The target is a secretion system C-terminal sorting domain-containing protein from Bacteroidota, possibly just one domain of it. The binder is an antibody Fv, with a heavy and a light chain.

Target sequence: MDCPPAPKPFTDKCIQMHIESLQPMLVEDSSHLTVLDCTTGRLVLKVLDIQGRVAKTVVTSMEEGNQRIALNMSDLRSGVYVLNAFFRDSFIKSFRFTKQ

Starting design: VH: EVKLEESGGGLVQPGGSMKLSCAASGFNFGFFPMDWVRQSPEKGLEWVAEIKAKPENFATNYAESVKGRFTISRDDSRSVVYLQMNNLKPEDTGIYYCTGVFSMYWGQGTTLTVSS VL: DIVLTQSPASLAVSLGQRATISCRASESVLVGGLTFMNWFQQKAGQPPKFLIYAASLLASGVPARFSGSGSGTDFSLIIHPVEEDDTAVYFCQQDKGVPHTFGGGTKLEIK

In silico complex, binder last:
Amino acid sequence: MDCPPAPKPFTDKCIQMHIESLQPMLVEDSSHLTVLDCTTGRLVLKVLDIQGRVAKTVVTSMEEGNQRIALNMSDLRSGVYVLNAFFRDSFIKSFRFTKQ
Amino acid sequence: EVKLEESGGGLVQPGGSMKLSCAASGFNFGFFPMDWVRQSPEKGLEWVAEIKAKPENFATNYAESVKGRFTISRDDSRSVVYLQMNNLKPEDTGIYYCTGVFSMYWGQGTTLTVSS
Amino acid sequence: DIVLTQSPASLAVSLGQRATISCRASESVLVGGLTFMNWFQQKAGQPPKFLIYAASLLASGVPARFSGSGSGTDFSLIIHPVEEDDTAVYFCQQDKGVPHTFGGGTKLEIK
Repeated sequence: MDCPPAPKPFTDKCIQMHIESLQPMLVEDSSHLTVLDCTTGRLVLKVLDIQGRVAKTVVTSMEEGNQRIALNMSDLRSGVYVLNAFFRDSFIKSFRFTKQ
Repeated sequence: EVKLEESGGGLVQPGGSMKLSCAASGFNFGFFPMDWVRQSPEKGLEWVAEIKAKPENFATNYAESVKGRFTISRDDSRSVVYLQMNNLKPEDTGIYYCTGVFSMYWGQGTTLTVSS
Repeated sequence: DIVLTQSPASLAVSLGQRATISCRASESVLVGGLTFMNWFQQKAGQPPKFLIYAASLLASGVPARFSGSGSGTDFSLIIHPVEEDDTAVYFCQQDKGVPHTFGGGTKLEIK
């Protein structure tokens, strides 16, 4: 749950960032991460190979709003990978992709 | 070398229970979903259950034919996945495989026979 | 549920010739440019062995005489040239979503 439930009368809505997509999922050299409703903060992307070893880490500072983050994957060997995204040290989402 | 090794199969009467285990090694088990897949002559290969990794809060999914009767779980400190099977039926008979990392790794299977 | 229909159910091919195995999905298995179609080989008494992922990419250690093709809903596994060791049952599988589903299998025999 990205926002806590509101157990008492709250009038303020929780604005919650989320990661909409990693496209393309079949990657030649690069892909893009689409991030919506973001606030300022640190985004960490850990790319894991099929043995769970970290193949690369991408760290970027996010701005408010919607952003599309270009990801260079040209240094990865062909295979299946998992991208784990963390914002302000909290896990947000995991994406499977295949590097050609 | 990645290794998945199932255990716990055997003969059980209809209505009975059985718990399967799958020991994993050779990869960072805690980052990947794990599944159970079964095989029988009548139905071929049939996906049974999935448990997500810790980043996805260990979320589970079940085949409709086993929902409410089977429970998948995992112990990441021991790199083991389990399948608790209750209210077993003859149609649950088959070879049960543990699979990992998007079906890339398979164990040798353990046989469950549900018969009077 | 995505139904996978394999054809033929069995196939006998002469040593050195081409074997073609078809798999049809009841709906597209494409998401984000990635095709969630895999192929497995199962020899008698063994678990399935991962052969091909993303419709056409060879798993590690798989000989180049195996190839996969297709897009949308129609997929093929091609073995050329066929060798004695290829006697097995072959399955397609989709992992686009749950339930993950398998084709009914195709038994390949060498004449």

The site spans strands bearing Leu48, Val80, Val82, Phe91 and Arg96, along with loops around Met25 and Ile50 to Gly52. Numbering is sequential along each chain. Antibody residues are marked heavy or light, and unmarked residues are the target's.

All structures and outcomes here are computed, with each predicted interface scored and nothing measured. Every variant is built from and compared with the reference, the best design so far.

The first variant changes heavy phenylalanine 32 to tyrosine and heavy valine 101 to phenylalanine. Both original residues touch Ile50, and the phenylalanine also lies against Gln51, Gly52 and Val82. Predicted binding is greatly reduced, and no reliable pose emerges. Enlarging both side chains may crowd the Ile50 loop.

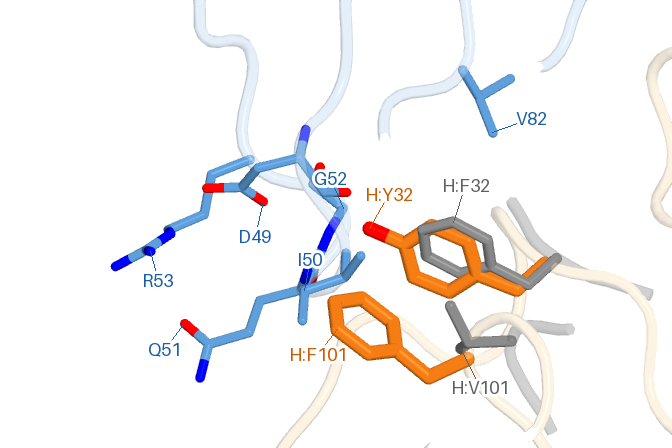
Heavy phenylalanine 32 to tyrosine and heavy valine 101 to phenylalanine, overlaid on the earlier pose near Ile50 and Val82, with old side chains gray, new ones orange and target residues blue. Here and below, any dashes link polar atoms that lie close in one sampled model; a bond that most other predictions lack is treated as absent in the text.

Next comes heavy tyrosine 105 to leucine, where the ring only grazes Ile50 and Gln51. Predicted binding is essentially unchanged. Leucine makes no lasting contact, suggesting that the ring contributes little.

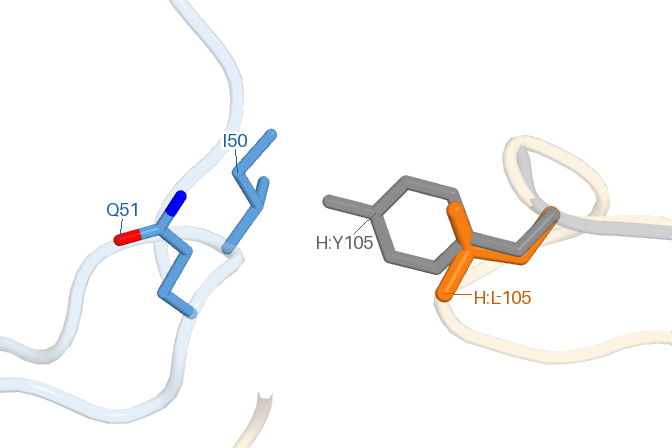
Heavy tyrosine 105 to leucine, with Ile50 and Gln51.

Heavy glutamate 56 to threonine is paired with light aspartate 95 to isoleucine. The glutamate brushes Phe91 and Ser94, while the aspartate forms a salt bridge with Arg96. The variant ranks far lower, and its pose is uncertain. Leaving Arg96 without its charge partner is a plausible cause, though neither change is tested alone.

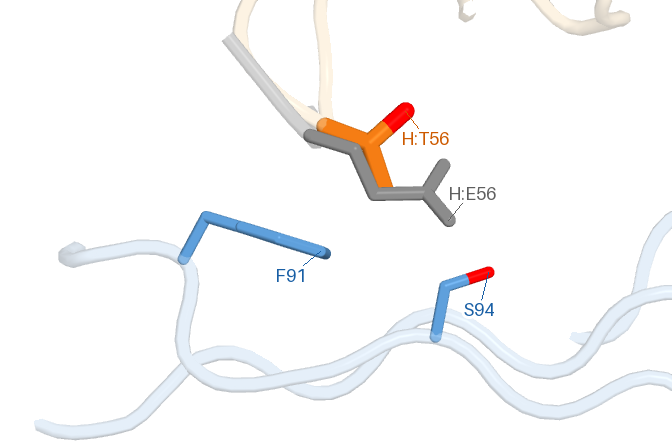
Heavy glutamate 56 to threonine, with Phe91 and Ser94.

In CDR-H2, the change is heavy proline 55 to leucine, at a residue resting on Phe91. This variant outperforms the reference in silico by a wide margin and replaces it. Leucine keeps Phe91 and also reaches Asn84 and Phe86, so its longer hydrocarbon side chain probably covers an aromatic patch that proline leaves partly bare.

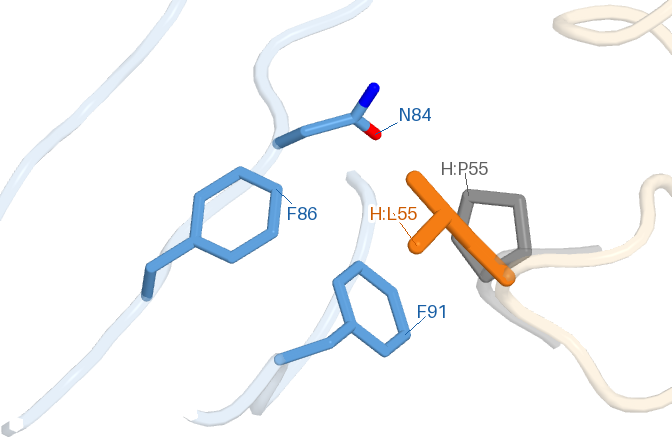
Heavy proline 55 to leucine, with Asn84, Phe86 and Phe91.

Heavy phenylalanine 31 to asparagine replaces a ring that leans on Leu48. The ranking holds about level, and the reference stays. Asparagine still touches Leu48 and adds a hydrogen bond to the Gly52 backbone, perhaps offsetting the lost ring surface.

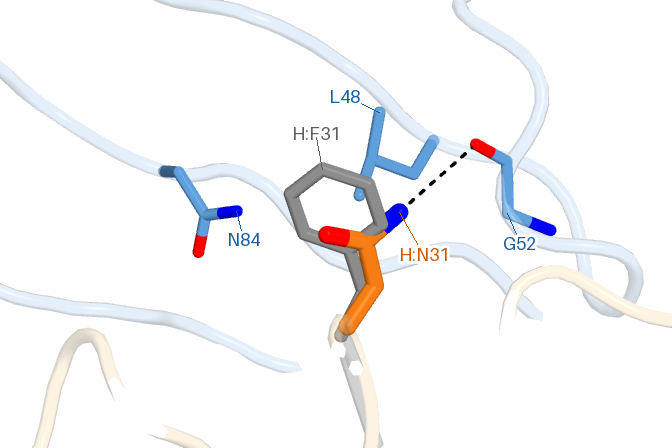
Heavy phenylalanine 31 to asparagine, with Leu48, Gly52 and Asn84.

Next door, heavy phenylalanine 32 to valine alters the residue lying across Ile50, Gln51, Gly52 and Val82. Predicted binding falls sharply. Valine has no consistent contact with the target and is apparently too short to stand in for the broad, flat ring.

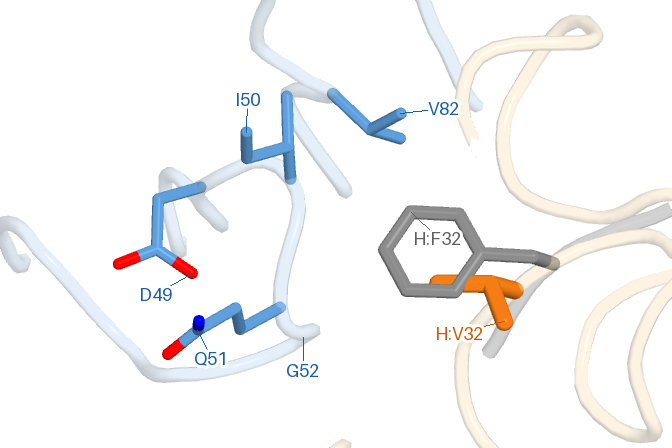
Heavy phenylalanine 32 to valine, with Asp49 to Gly52 and Val82.

Light tyrosine 53 to phenylalanine comes with light aspartate 95 to glutamate. The tyrosine, a framework residue, sits against Val80 and Thr98, and the aspartate pairs with Arg96. The variant ranks lower. All these interactions survive, so the contacts do not explain the decline.

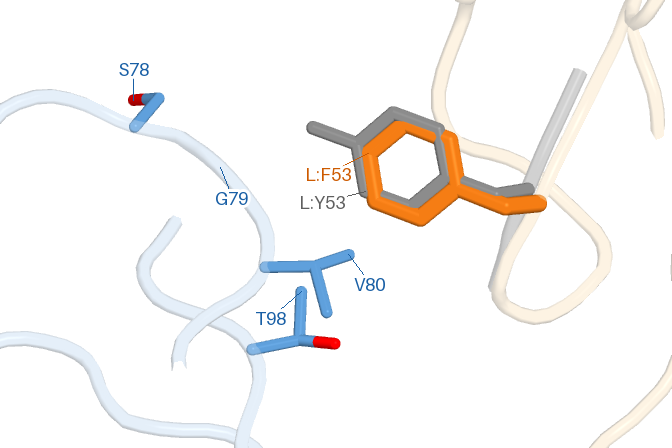
Light tyrosine 53 to phenylalanine, with Gly79, Val80 and Thr98.

Another variant combines heavy phenylalanine 31 to valine, at the Leu48 contact, with light glycine 33 to tyrosine, where the glycine just skims Leu26. It underperforms badly in silico. Valine retains Leu48 and tyrosine meets Pro24, but light Leu34 loses Thr98. The bulky ring may displace CDR-L1, although the valine could also be responsible.

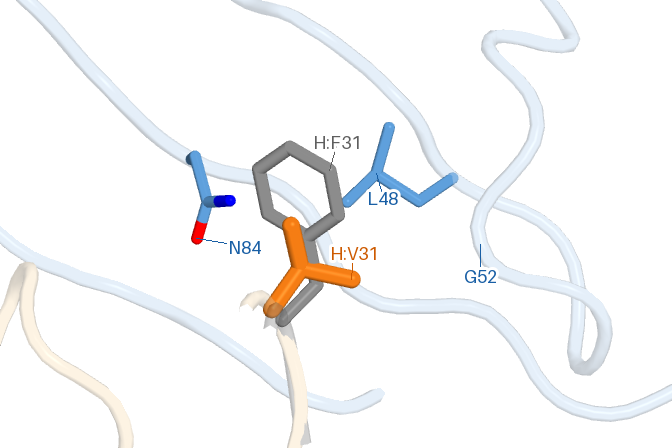
Heavy phenylalanine 31 to valine, with Leu48, Gly52 and Asn84.

Heavy phenylalanine 32 to arginine returns to the ring covering the Ile50 loop and Val82. The design ranks much lower and cannot be placed on the target with confidence. A flexible, charged side chain is probably a poor match for this largely nonpolar surface.

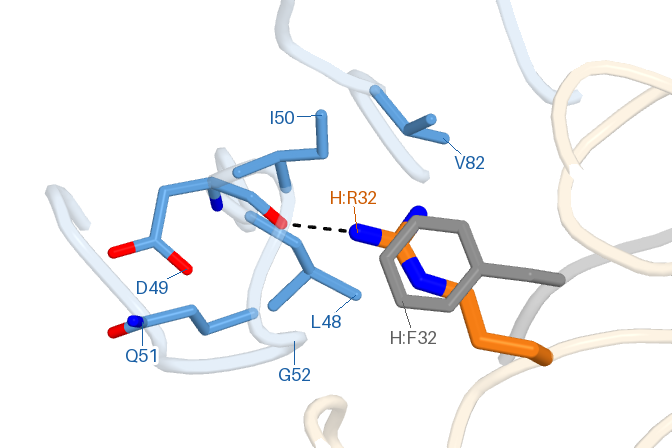
Heavy phenylalanine 32 to arginine, with Leu48 to Gly52 and Val82.

Heavy leucine 55 to isoleucine is joined by light glycine 32 to asparagine. The leucine covers Asn84, Phe86 and Phe91, and the glycine shares a backbone hydrogen bond with Met25. Predicted binding barely moves, so neither change is kept. Isoleucine covers the same patch, while asparagine preserves the backbone bond, lies against Gln23 and Met25, and hydrogen-bonds to the Leu22 backbone. Either both changes are near neutral or their effects cancel.

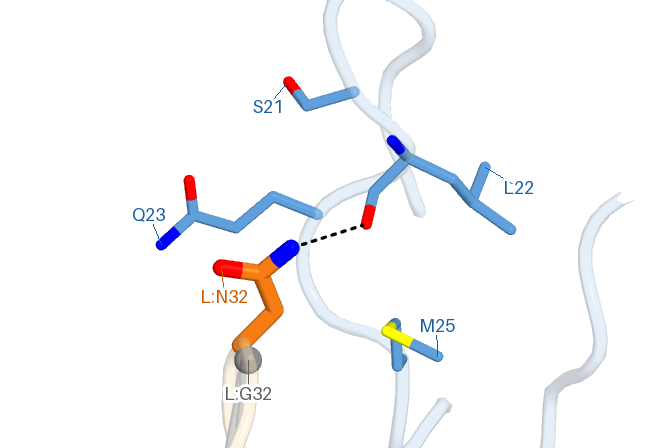
Light glycine 32 to asparagine, with Ser21, Leu22, Gln23 and Met25.

The next pair is heavy methionine 104 to asparagine and light leucine 34 to methionine. The original methionine contacts Ile50 and Val80, and the leucine contacts Met25, Leu26 and Thr98. This variant ranks far below the reference. Asparagine only brushes Val80, the new methionine shifts to Gln23, Pro24 and Met25, and CDR-H1 rearranges its contacts around Gln51. Weaker nonpolar packing in both chains may let the antibody slip.

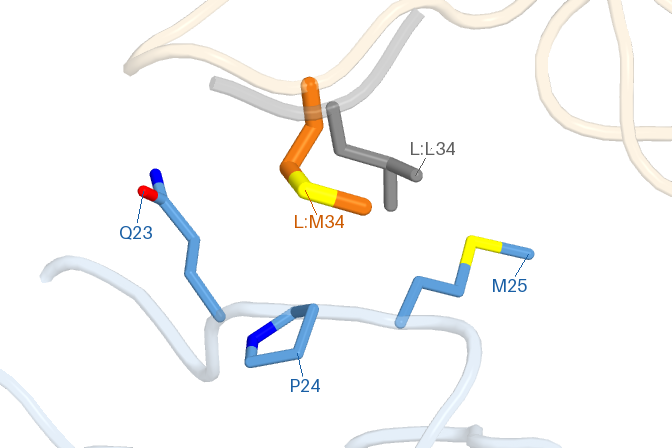
Light leucine 34 to methionine, with Gln23, Pro24 and Met25, and the old binder overlaid on the new pose.

Heavy tyrosine 105 to histidine now accompanies light glycine 32 to asparagine. The tyrosine grazes Ile50 and Gln51, and the glycine bonds to the Met25 backbone. Predicted binding is improved, and both changes enter the reference. Histidine has no persistent target contact, while asparagine again adds the Leu22 hydrogen bond and packing on Gln23 and Met25. That makes asparagine a tempting explanation, but its earlier pairing brought no gain, so credit belongs to the combination.

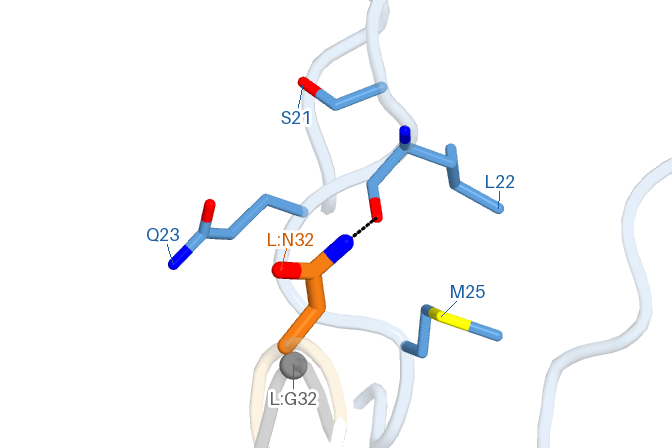
Light glycine 32 to asparagine, with Ser21 to Gln23 and Met25.

Heavy leucine 55 to proline is combined with light leucine 34 to alanine. The heavy leucine spans Asn84, Phe86 and Phe91, and the light one spans Met25, Leu26 and Thr98. The ranking drops steeply. Proline keeps only Phe91, and alanine falls short of Thr98. Undoing the earlier gain at heavy position 55 could explain much of this, leaving alanine's share unclear.

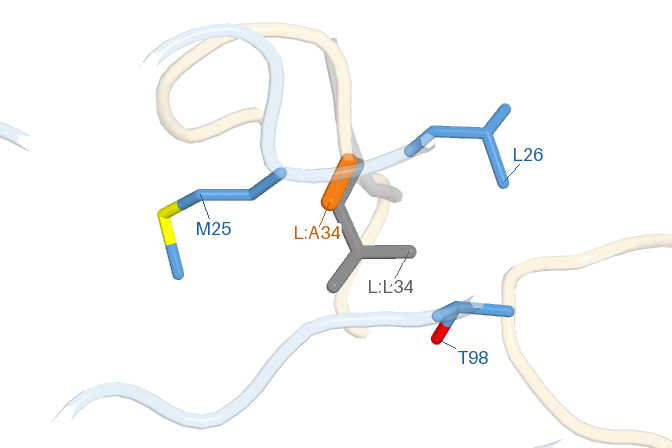
Light leucine 34 to alanine, with Met25, Leu26 and Thr98.

Heavy phenylalanine 31 to asparagine, at the Leu48 contact, is tried on the updated reference. Predicted binding stays about the same, and the phenylalanine remains. Asparagine again touches Leu48 and bonds to the Gly52 backbone, which looks like an even trade.

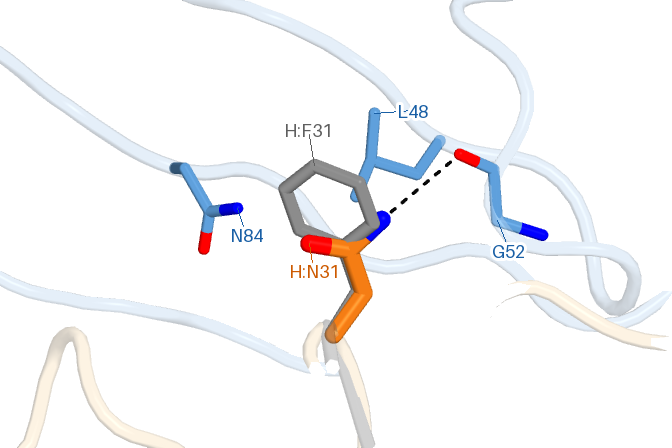
Heavy phenylalanine 31 to asparagine, beside Leu48, Gly52 and Asn84.

In CDR-H3, heavy phenylalanine 102 to glutamate replaces a ring set against Val80, Val82 and Arg96. The variant heavily underperforms in silico. Glutamate gains a salt bridge with Arg96 but loses both valines, and heavy Met104 leaves Val80. The new charge pair apparently cannot repay the lost hydrophobic packing, especially as light Asp95 already partners this arginine.

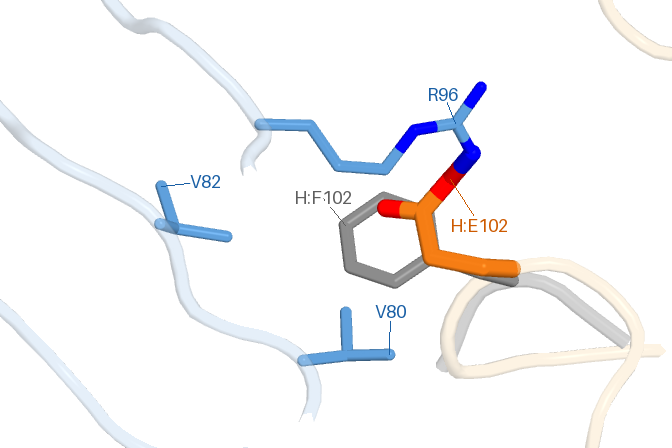
Heavy phenylalanine 102 to glutamate, with Val80, Val82 and Arg96.

Heavy glutamate 56 to glutamine goes with heavy histidine 105 to tyrosine. The glutamate now rests on Phe91, while the histidine has no regular target partner. Predicted binding is reduced. Glutamine swaps Phe91 for a hydrogen bond to Ser94, and tyrosine again grazes Ile50 and Gln51. The cost could lie in the lost packing, the lost charge or the removal of histidine.

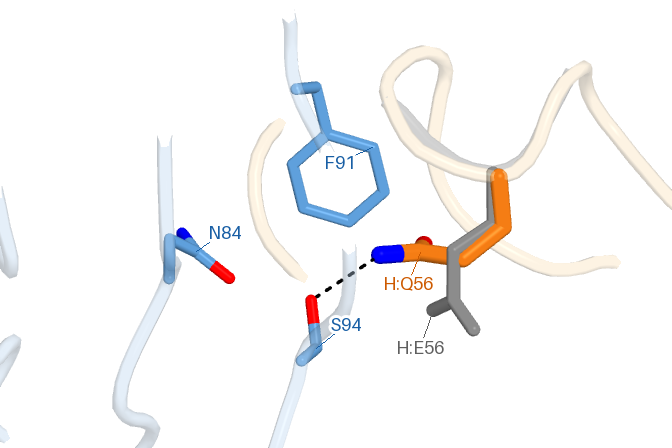
Heavy glutamate 56 to glutamine, with Asn84, Phe91 and Ser94.

Heavy phenylalanine 32 to tyrosine is paired with light aspartate 95 to proline. The phenylalanine lies on Ile50, Gln51 and Gly52, and the aspartate holds Arg96 through a salt bridge and a backbone hydrogen bond. The result ranks far lower. Tyrosine bonds to the Asp49 and Gly52 backbones but loses Gln51, and proline scarcely reaches Arg96. Light Phe36 also loses Arg96, and heavy Met104 loses Val80. Releasing the arginine may loosen the surrounding interface, though tyrosine could contribute too.

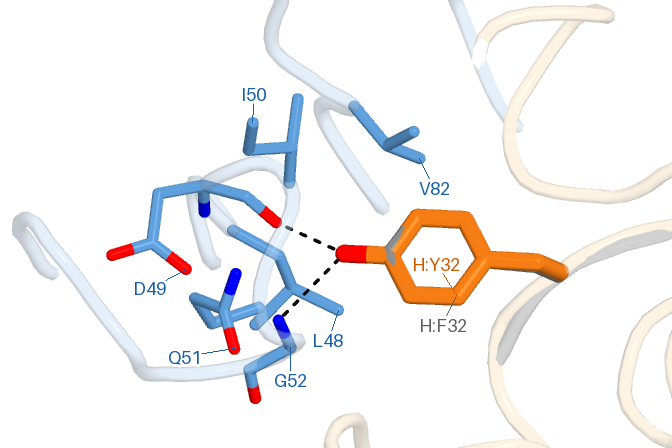
Heavy phenylalanine 32 to tyrosine, with Leu48 to Gly52 and Val82.

The best design overall carries heavy proline 55 to leucine, heavy tyrosine 105 to histidine and light glycine 32 to asparagine. It ranks far higher than the start, with a confidently predicted interface.

Final design: VH: EVKLEESGGGLVQPGGSMKLSCAASGFNFGFFPMDWVRQSPEKGLEWVAEIKAKLENFATNYAESVKGRFTISRDDSRSVVYLQMNNLKPEDTGIYYCTGVFSMHWGQGTTLTVSS VL: DIVLTQSPASLAVSLGQRATISCRASESVLVNGLTFMNWFQQKAGQPPKFLIYAASLLASGVPARFSGSGSGTDFSLIIHPVEEDDTAVYFCQQDKGVPHTFGGGTKLEIK

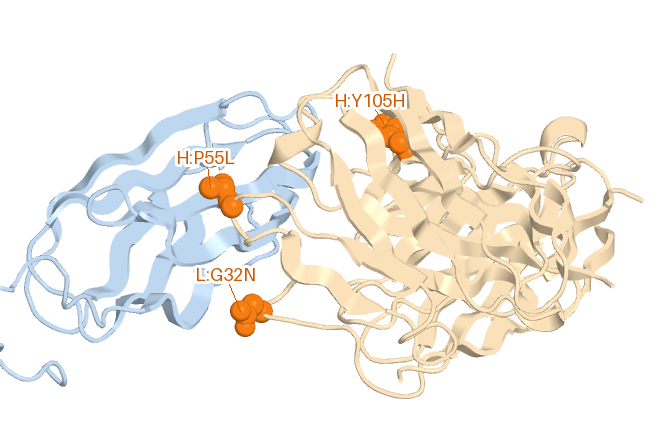
The final complex, with the target pale blue, the binder pale orange and side chains that differ from the start as orange spheres.

Against this target, the predictions favor broad nonpolar contacts: heavy Phe32 on the Ile50 loop, heavy Phe102 over Val80 and Val82, and leucine, or probably isoleucine, at heavy position 55 against Phe86 and Phe91. Evidence from paired changes also supports keeping light Asp95 as the acidic partner of Arg96, heavy Met104 and light Leu34 as hydrophobic supports, and light Asn32 together with heavy His105. Heavy position 31 accepts either phenylalanine or asparagine.

The predictions disfavor a small or positively charged side chain at heavy position 32, an acid at heavy position 102, and proline at heavy position 55. Less certainly, they warn against added bulk at heavy position 101 or light position 33. An extra hydrogen bond or salt bridge is not expected to help when it costs nonpolar packing.